Student: The target is a universal stress protein from Cognatishimia, possibly just one domain of it: MYAHILMPVSLDEGADLAPKLAVARQLAGEDARVTLLHVMGNIPEYASSYLPHGYQDETRAQIESALTEIGGSLSNVEGVVLNGKPVQVIPDFARSKDVDCVILSVSPESRRELKSVETIAQLLRQLNCAVHILR

The starting binder is a nanobody, numbered sequentially: QVQLVETGGGLVQPGGSLRLSCTASGFIFRVREMTWYRQAPGKQRELVAVIFLLRGITNYTDSVRGRFTISRDNTKNMVYLQMNSLKPEDTAVYYCNVGGRDSWGQGTQVTVSS

Structure prediction before any mutation:
Amino acid sequence: MYAHILMPVSLDEGADLAPKLAVARQLAGEDARVTLLHVMGNIPEYASSYLPHGYQDETRAQIESALTEIGGSLSNVEGVVLNGKPVQVIPDFARSKDVDCVILSVSPESRRELKSVETIAQLLRQLNCAVHILR
Amino acid sequence: QVQLVETGGGLVQPGGSLRLSCTASGFIFRVREMTWYRQAPGKQRELVAVIFLLRGITNYTDSVRGRFTISRDNTKNMVYLQMNSLKPEDTAVYYCNVGGRDSWGQGTQVTVSS
């Protein structure tokens, strides 16, 4: 039973957030916070010269709103978007916000990409809280 | 998982028009930029058009600018490509995609010939 659950989310995971949300509901204590966190990277090369100033802040707000809406079946959910690399942002957020459980997922397709396995290993070394991994 | 289904291709004469459709699922559609690519026989896949999340911002490769229009419907999770003034060099299999990600549908064949 946890007080603050962190769920890192790839925007490419799409509709398969429902299993993660179900796990979060079962692991959540009374009045638990659930944060859906997306770590936003650099602007794609094909877009960098065409996007107006402030567009990234507007898209961040839109993504935060979409994540909060998707998690809306949980009573205390928030979507958050932060810039950077997952291996740095996720542990920093967990420490600063007193996260006591992180829910990670590894799809069969992401296992063929050694990068995602290495990312999970790095996170496990840096996280000081419980980690729940969905396959 | 990302699923992309392209439809609307066919055989058309030079100067003709086609409208391609793409049904998308398995990701949060309204927060992703969407693209059309095409691949002619013996060539690499090339970017044709992109549509972004907000303000109706779009961009096109030079060879189709002014002739093709990308659009989207976030309520139906669909992306469209309206192709006007078609030329033989537009002949290709057309694919929609999520921000250039390496996950592709089967595509739809467009053939422009007299």
């Amino acid at each position: 039973m946890y007080a603050h659950i962190l769920m890192p989310v790839s925007l490419d995971e799409g509709a398969d957030l429902a299993p993660k949300l179900a796990v979060a509901r079962q692991l959540a204590g009374e009045d638990a916070r659930v944060t859906l966190l997306h770590v936003m990277g650099n602007i794609p090369e094909y877009a960098s010269s065409y996007l107006p100033h402030g567009y990234q802040d507007e898209t961040r707000a839109q993504i935060e709103s979409a994540l909060t809406e998707i998690g809306g079946s949980l009573s205390n959910v928030e979507g958050v978007v932060l810039n950077g690399k997952p291996v740095q942002v996720i542990p920093d957020f967990a420490r600063s916000k007193d996260v006591d459980c992180v829910i990670l997922s590894v799809s069969p397709e992401s296992r063929r990409e050694l990068k995602s396995v290495e990312t999970i290993a790095q996170l496990l070394r840096q996280l000081n809280c419980a980690v729940h991994i969905l396959r | 998982q990302v699923q992309l289904v392209e439809t609307g291709g066919g055989l058309v004469q030079p100067g003709g028009s086609l409208r391609l459709s793409c049904t998308a699922s398995g990701f949060i559609f309204r927060v992703r930029e969407m693209t059309w690519y095409r691949q002619a026989p013996g060539k690499q896949r090339e970017l044709v058009a992109v549509i972004f999340l907000l303000r109706g911002i779009t961009n096109y490769t030079d060879s189709v600018r002014g002739r093709f229009t990308i659009s989207r419907d976030n309520t139906k999770n669909m992306v469209y490509l309206q192709m006007n003034s078609l030329k033989p060099e537009d002949t290709a299999v057309y694919y929609c995609n999520v921000g250039g990600r390496d996950s592709w549908g089967q595509g739809t064949q467009v053939t422009v010939s007299s």

All structures and binding outcomes here are computed predictions, not measurements.

Is binding weaker or stronger with V50M?

Tutor: Weaker, as predicted. The binder's Val50, in CDR2, has no stable contact with the target, yet with methionine the complex cannot be modelled confidently. The longer side chain may not fit, though no contact shows this.

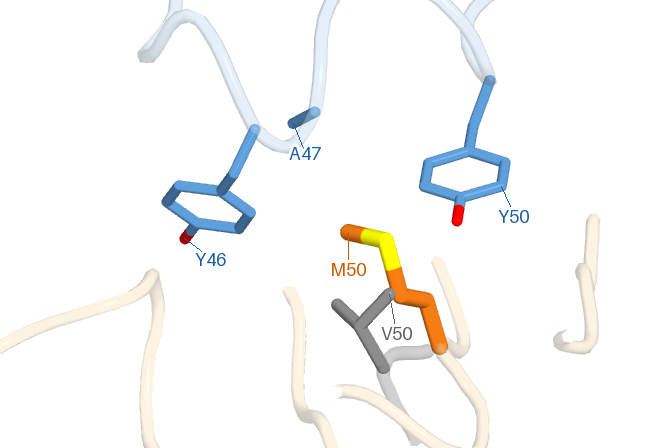
V50M near the target's Tyr46, Ala47 and Tyr50, with the old side chain gray, the new one orange and target residues blue. Here and below, any dashes link polar atoms that lie close in one sampled model; the text follows the consensus of the predictions, so the two can differ.

Student: How does R32Q affect the favorability of binding?

Tutor: It is predicted to fall. Arg32 in CDR1 rests against the target's Leu11 and forms a salt bridge with its Asp12. Neutral glutamine cannot supply that charge pairing, which may be why no reliable binding arrangement emerges.

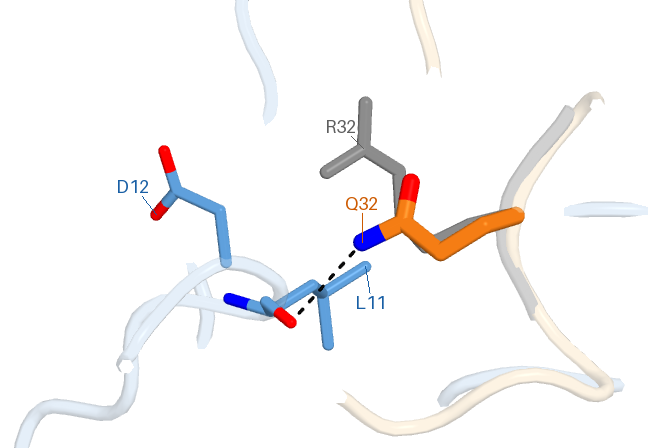
R32Q with the target's Leu11 and Asp12.

Student: Does the R30V variant bind more tightly or more loosely?

Tutor: Far more loosely, the prediction says. Arg30, also in CDR1, lies against the target's Ala66 and pairs with its Glu69. Valine has neither the reach nor the charge, and the binder's placement becomes uncertain.

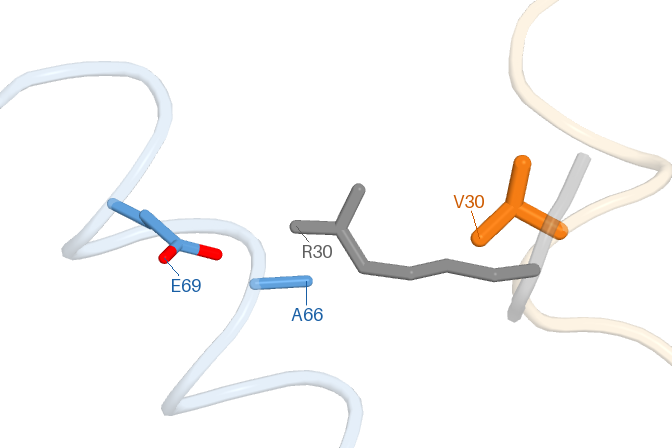
R30V with the target's Ala66 and Glu69.

Student: Weaker or stronger with V50Y?

Tutor: Weaker in the model. Like methionine, tyrosine in place of Val50 leaves no trustworthy complex. Both are larger than valine, so I suspect limited room. The starting sequence remains the working design.

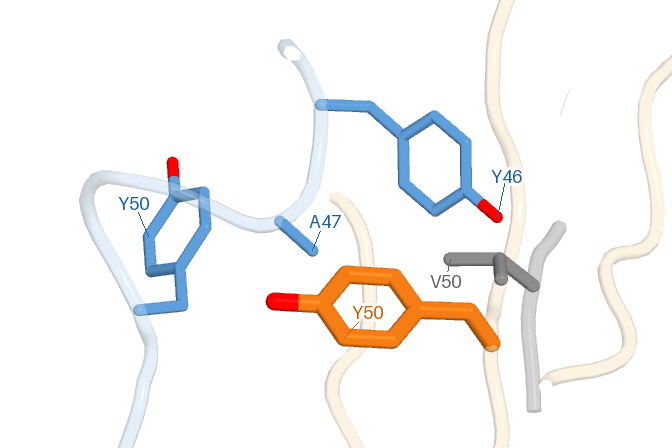
V50Y near the target's Tyr46, Ala47 and Tyr50.

Student: What does L54V+G100D do to binding?

Tutor: Predicted favorability rises, and this becomes the working design. In CDR2, Val54 keeps leucine's contacts with the target's Tyr55, Glu58 and Gln62, but loses Thr59 and the hydrogen bond from its own backbone to Tyr55. In CDR3, Asp100 meets the target's Tyr46, where glycine had no steady partner. The binder's Phe52 also gains Tyr55, while its Arg101 gives up a salt bridge to Asp12. Neither swap can take the credit alone.

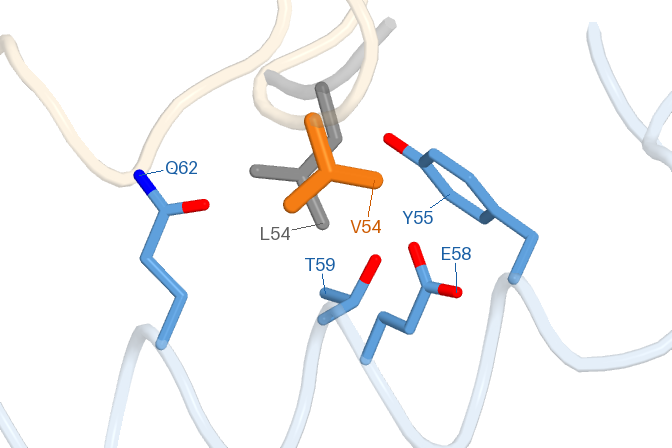
L54V with the target's Tyr55, Glu58, Thr59 and Gln62.

Student: Does T58W bind more tightly or more loosely than that?

Tutor: More loosely, by prediction. Neither threonine nor tryptophan at this CDR2 position holds a contact with the target. However, the binder's Val54 loses Gln62 and its Ile57 loses Tyr55, so the bulky ring may disturb the loop indirectly.

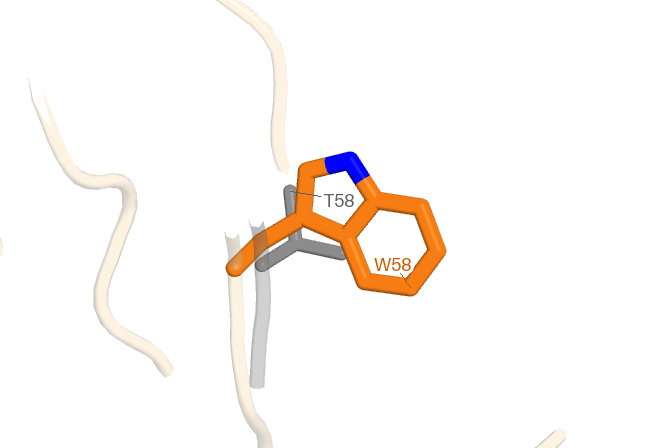
T58W, with no target residue close enough to be drawn.

Student: Weaker or stronger with V54D+I57Y?

Tutor: Predicted weaker. Asp54 loses all of valine's packing, and Tyr57, also in CDR2, keeps the target's Pro52 but not Tyr55. Nearby contacts reshuffle, with both gains and losses. A negative charge may be unwelcome beside the target's Glu58, but either swap could be responsible.

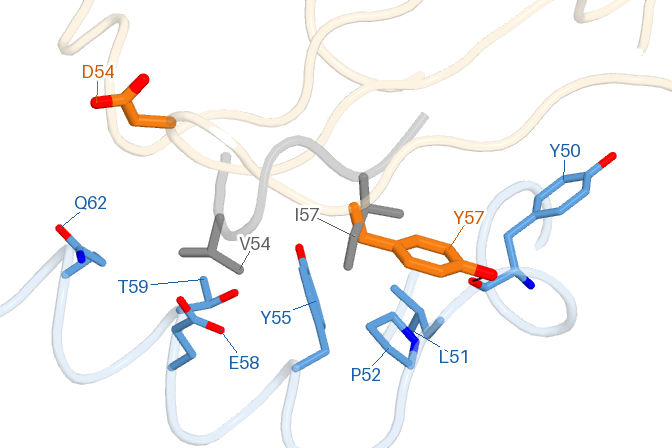
V54D+I57Y with target residues including Pro52, Tyr55, Glu58 and Gln62.

Student: How does I28M affect favorability?

Tutor: It is essentially unchanged in the prediction, so Ile28 stays. This CDR1 residue touches the target's Leu11, Gly14 and Ile70, with a backbone-to-backbone hydrogen bond to Leu11. Methionine drops that bond and Gly14 but adds Ala66 and Leu67. This greasy patch seems to accept either hydrophobic shape.

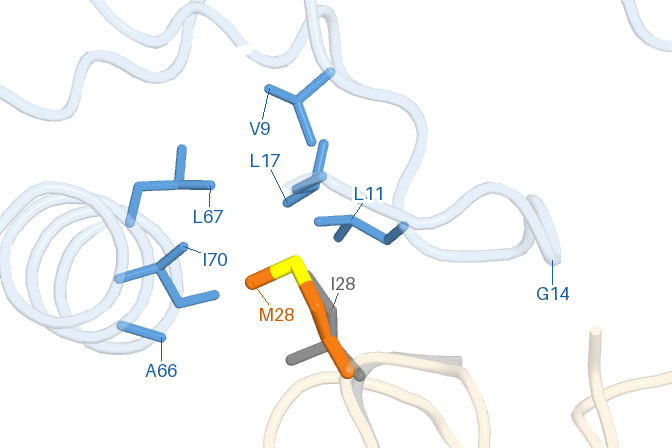
I28M with target residues including Leu11, Gly14, Ala66, Leu67 and Ile70.

Student: Does R30N give a tighter or looser complex?

Tutor: A looser one is predicted. Asn30 hydrogen bonds through its backbone to the target's Gln62, but arginine's Ala66 contact and Glu69 salt bridge disappear, and the binder's Ile28 slips off Gly14. Taken with the valine result, this suggests that a long, positive side chain matters here.

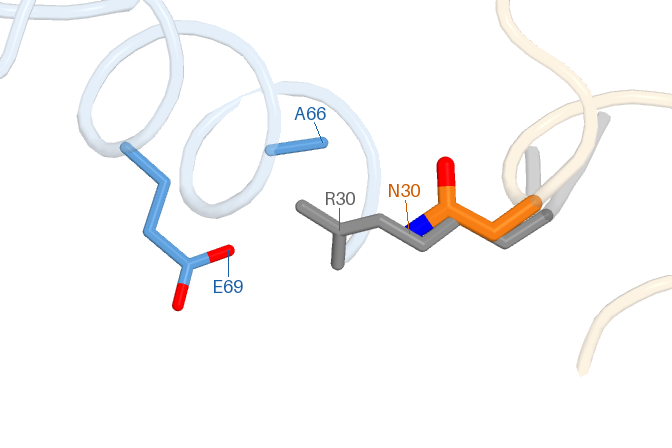
R30N with the target's Ala66 and Glu69.

Student: Weaker or stronger with V31Y?

Tutor: Much weaker, as modelled. Val31 in CDR1 nestles against the target's Leu11 and Ile63. With tyrosine there is no dependable picture of the complex, plausibly because the ring is too large for that hydrophobic spot.

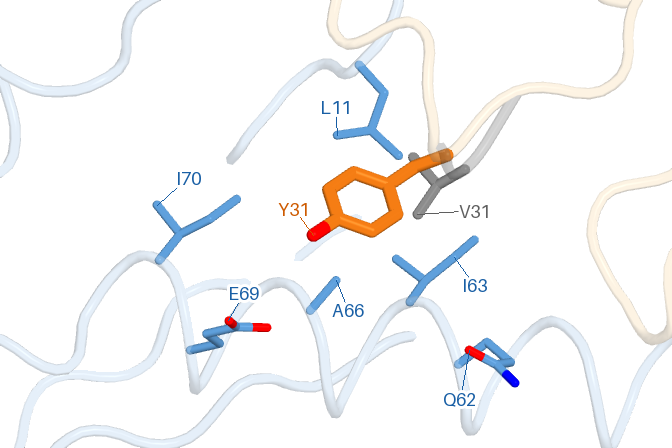
V31Y with target residues including Leu11, Ile63 and Ala66.

Student: What happens to favorability with V54L+R55G?

Tutor: The computed favorability drops. Leu54 retains the target's Tyr55 and Glu58 but not Gln62, while glycine removes the CDR2 salt bridge from Arg55 to Glu58. The binder's Ile28 and Leu53 also lose Gly14 and Gln62, respectively. The missing charge pair is a plausible cause, though the swaps are not separated.

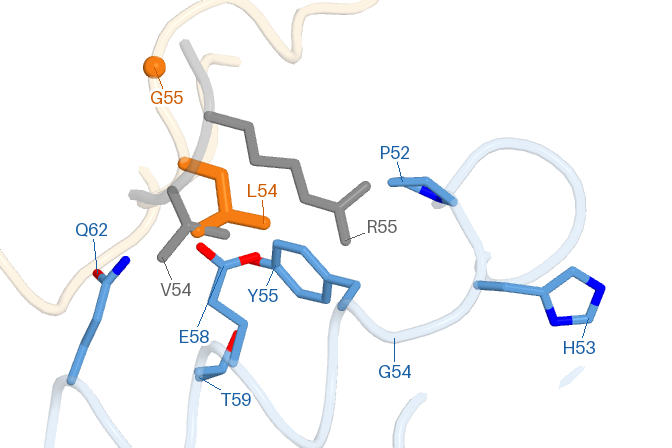
V54L+R55G with target residues including Tyr55, Glu58 and Gln62.

Student: Does E33D bind more tightly or more loosely?

Tutor: Far more tightly, according to the prediction, and it joins the working design. Glu33 in CDR1 merely leans on the target's Tyr46. Aspartate keeps that contact and hydrogen bonds to both Tyr46 and Tyr55. The binder's Thr35 and framework Leu47 now reach Tyr46 too, and its Phe52 reaches Pro52, although Val54 loses Gln62 and Ile57 loses Tyr55. Being one carbon shorter probably positions the carboxylate for both tyrosines and lets the surfaces settle together.

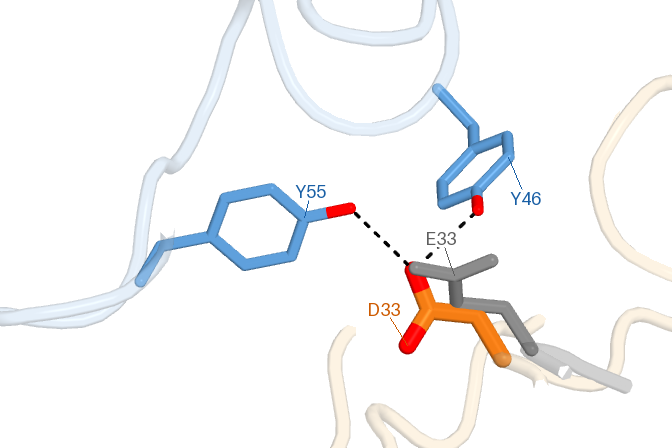
E33D with the target's Tyr46 and Tyr55.

Student: Weaker or stronger with R32Y?

Tutor: Predicted to be much weaker. Tyr32 still touches the target's Leu11, but a hydrogen bond to the backbone of Asp12 replaces the salt bridge. The binder's Val2 also loses Asp12, and its Ile28 loses Leu11. As with glutamine, a neutral polar group seems a poor substitute for the charge.

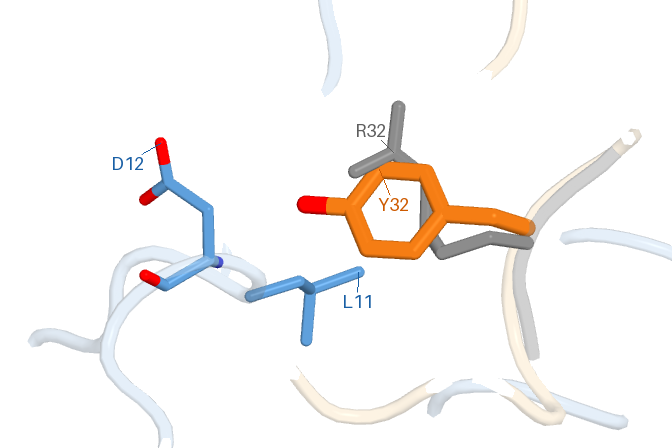
R32Y with the target's Leu11 and Asp12.

Student: How does favorability respond to L53I?

Tutor: It goes up in the prediction, so the working design takes Ile53. This CDR2 residue keeps leucine's packing against the target's Thr59 and Gln62 and adds a hydrogen bond from its own backbone to Gln62. Neighboring Val54 gains the target's Pro52. Branching closer to the backbone may settle the loop into a better fit.

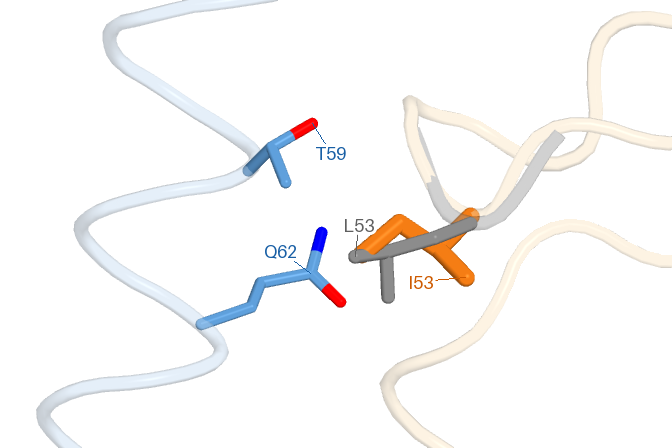
L53I with the target's Thr59 and Gln62.

Student: Is binding tighter or looser with F27M?

Tutor: Neither; it is predicted to bind about as well, and Phe27 stays. This CDR1 ring lies against the target's Asp12, whereas methionine only grazes the loop from Leu11 to Gly14. The ring's contact appears to contribute little.

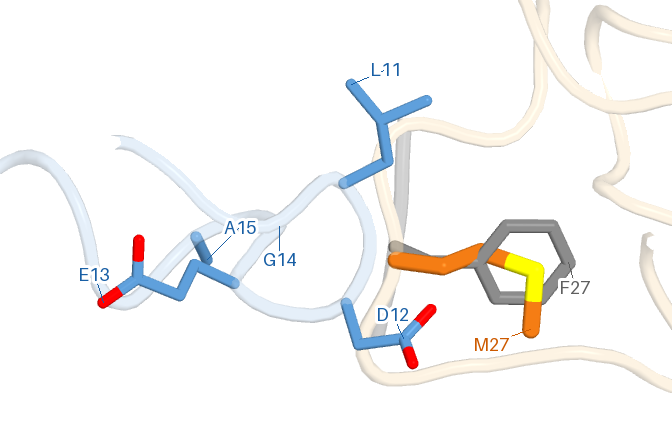
F27M with the target's loop from Leu11 to Ala15.

Student: Weaker or stronger with V31L+F52H?

Tutor: Weaker, as computed. Leu31 keeps the target's Leu11 and Ile63 and adds Ala66. In CDR2, Phe52 fits among the target's Tyr46, Ala47, Tyr50, Pro52 and Tyr55. Histidine hydrogen bonds to Tyr50 and Tyr55 and picks up Leu51, but leaves Tyr46, Ala47 and Pro52. Despite some gains nearby, the binder's Asp33 loses its Tyr55 hydrogen bond and Tyr46 packing, and Ile28 loses Ile70. The tyrosine cluster may prefer a nonpolar ring, but Leu31 could share the blame.

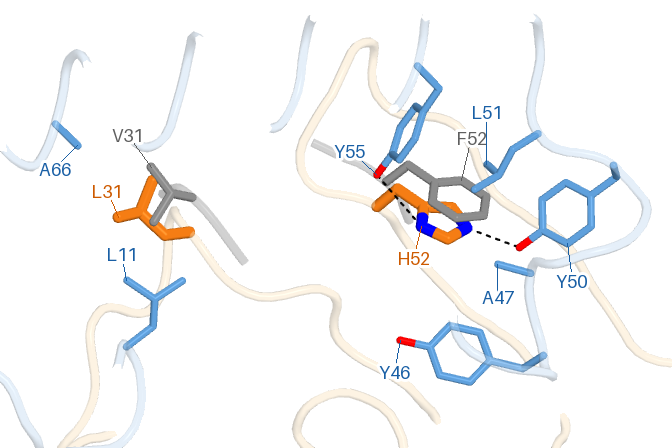
V31L+F52H with target residues including Leu11, Tyr46, Tyr50, Tyr55 and Ala66.

Student: How does G99M affect favorability?

Tutor: The prediction is a large fall. Gly99 in CDR3 just brushes the target's Tyr46, and methionine finds no lasting partner. The binder's Asp33 and Thr35 both lose Tyr46, which new CDR2 contacts with Leu51 and Thr59 apparently cannot offset. Glycine probably leaves the space that tyrosine needs.

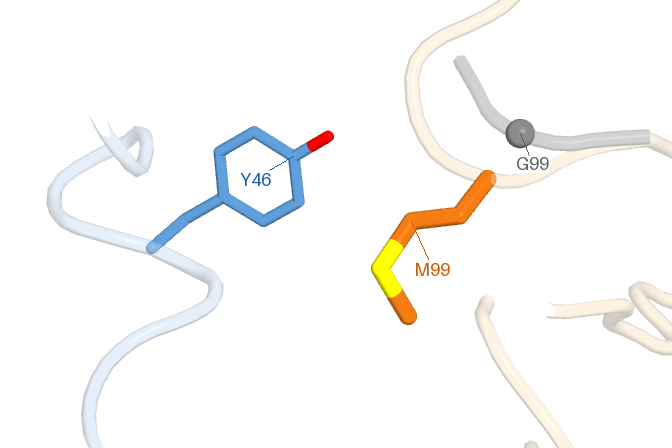
G99M with the target's Tyr46.

Student: Which design comes out best overall?

Tutor: The one carrying E33D+L53I+L54V+G100D, with a confidently modelled interface and far better predicted binding than the start. Its sequence is: QVQLVETGGGLVQPGGSLRLSCTASGFIFRVRDMTWYRQAPGKQRELVAVIFIVRGITNYTDSVRGRFTISRDNTKNMVYLQMNSLKPEDTAVYYCNVGDRDSWGQGTQVTVSS

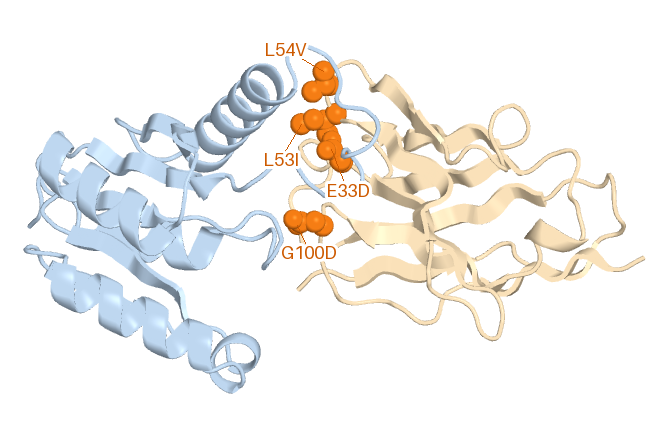
The whole final complex, with the target pale blue, the binder pale orange and side chains that differ from the start as orange spheres.

Student: What does this target want from a binder?

Tutor: The predictions favor a close fit around the target's Tyr46, Tyr50 and Tyr55. On the binder, that means a short acidic Asp33 for hydrogen bonds, glycine at 99 to leave room and, less certainly, a nonpolar ring at 52. They also favor Arg30 and Arg32 opposite the target's Glu69 and Asp12, and probably Arg55 opposite its Glu58.

Modest hydrophobic side chains suit the rest: the binder's Val31 against Leu11 and Ile63, its Ile53 against Thr59 and Gln62, and isoleucine or methionine at 28 against Ile70. Val54 and Asp100 are supported only as a pair, and position 27 tolerates methionine. The predictions argue against neutral replacements for Arg30 or Arg32, large rings at 31 or 58, and added bulk at 50 or 99, even where the original residue hardly meets the target.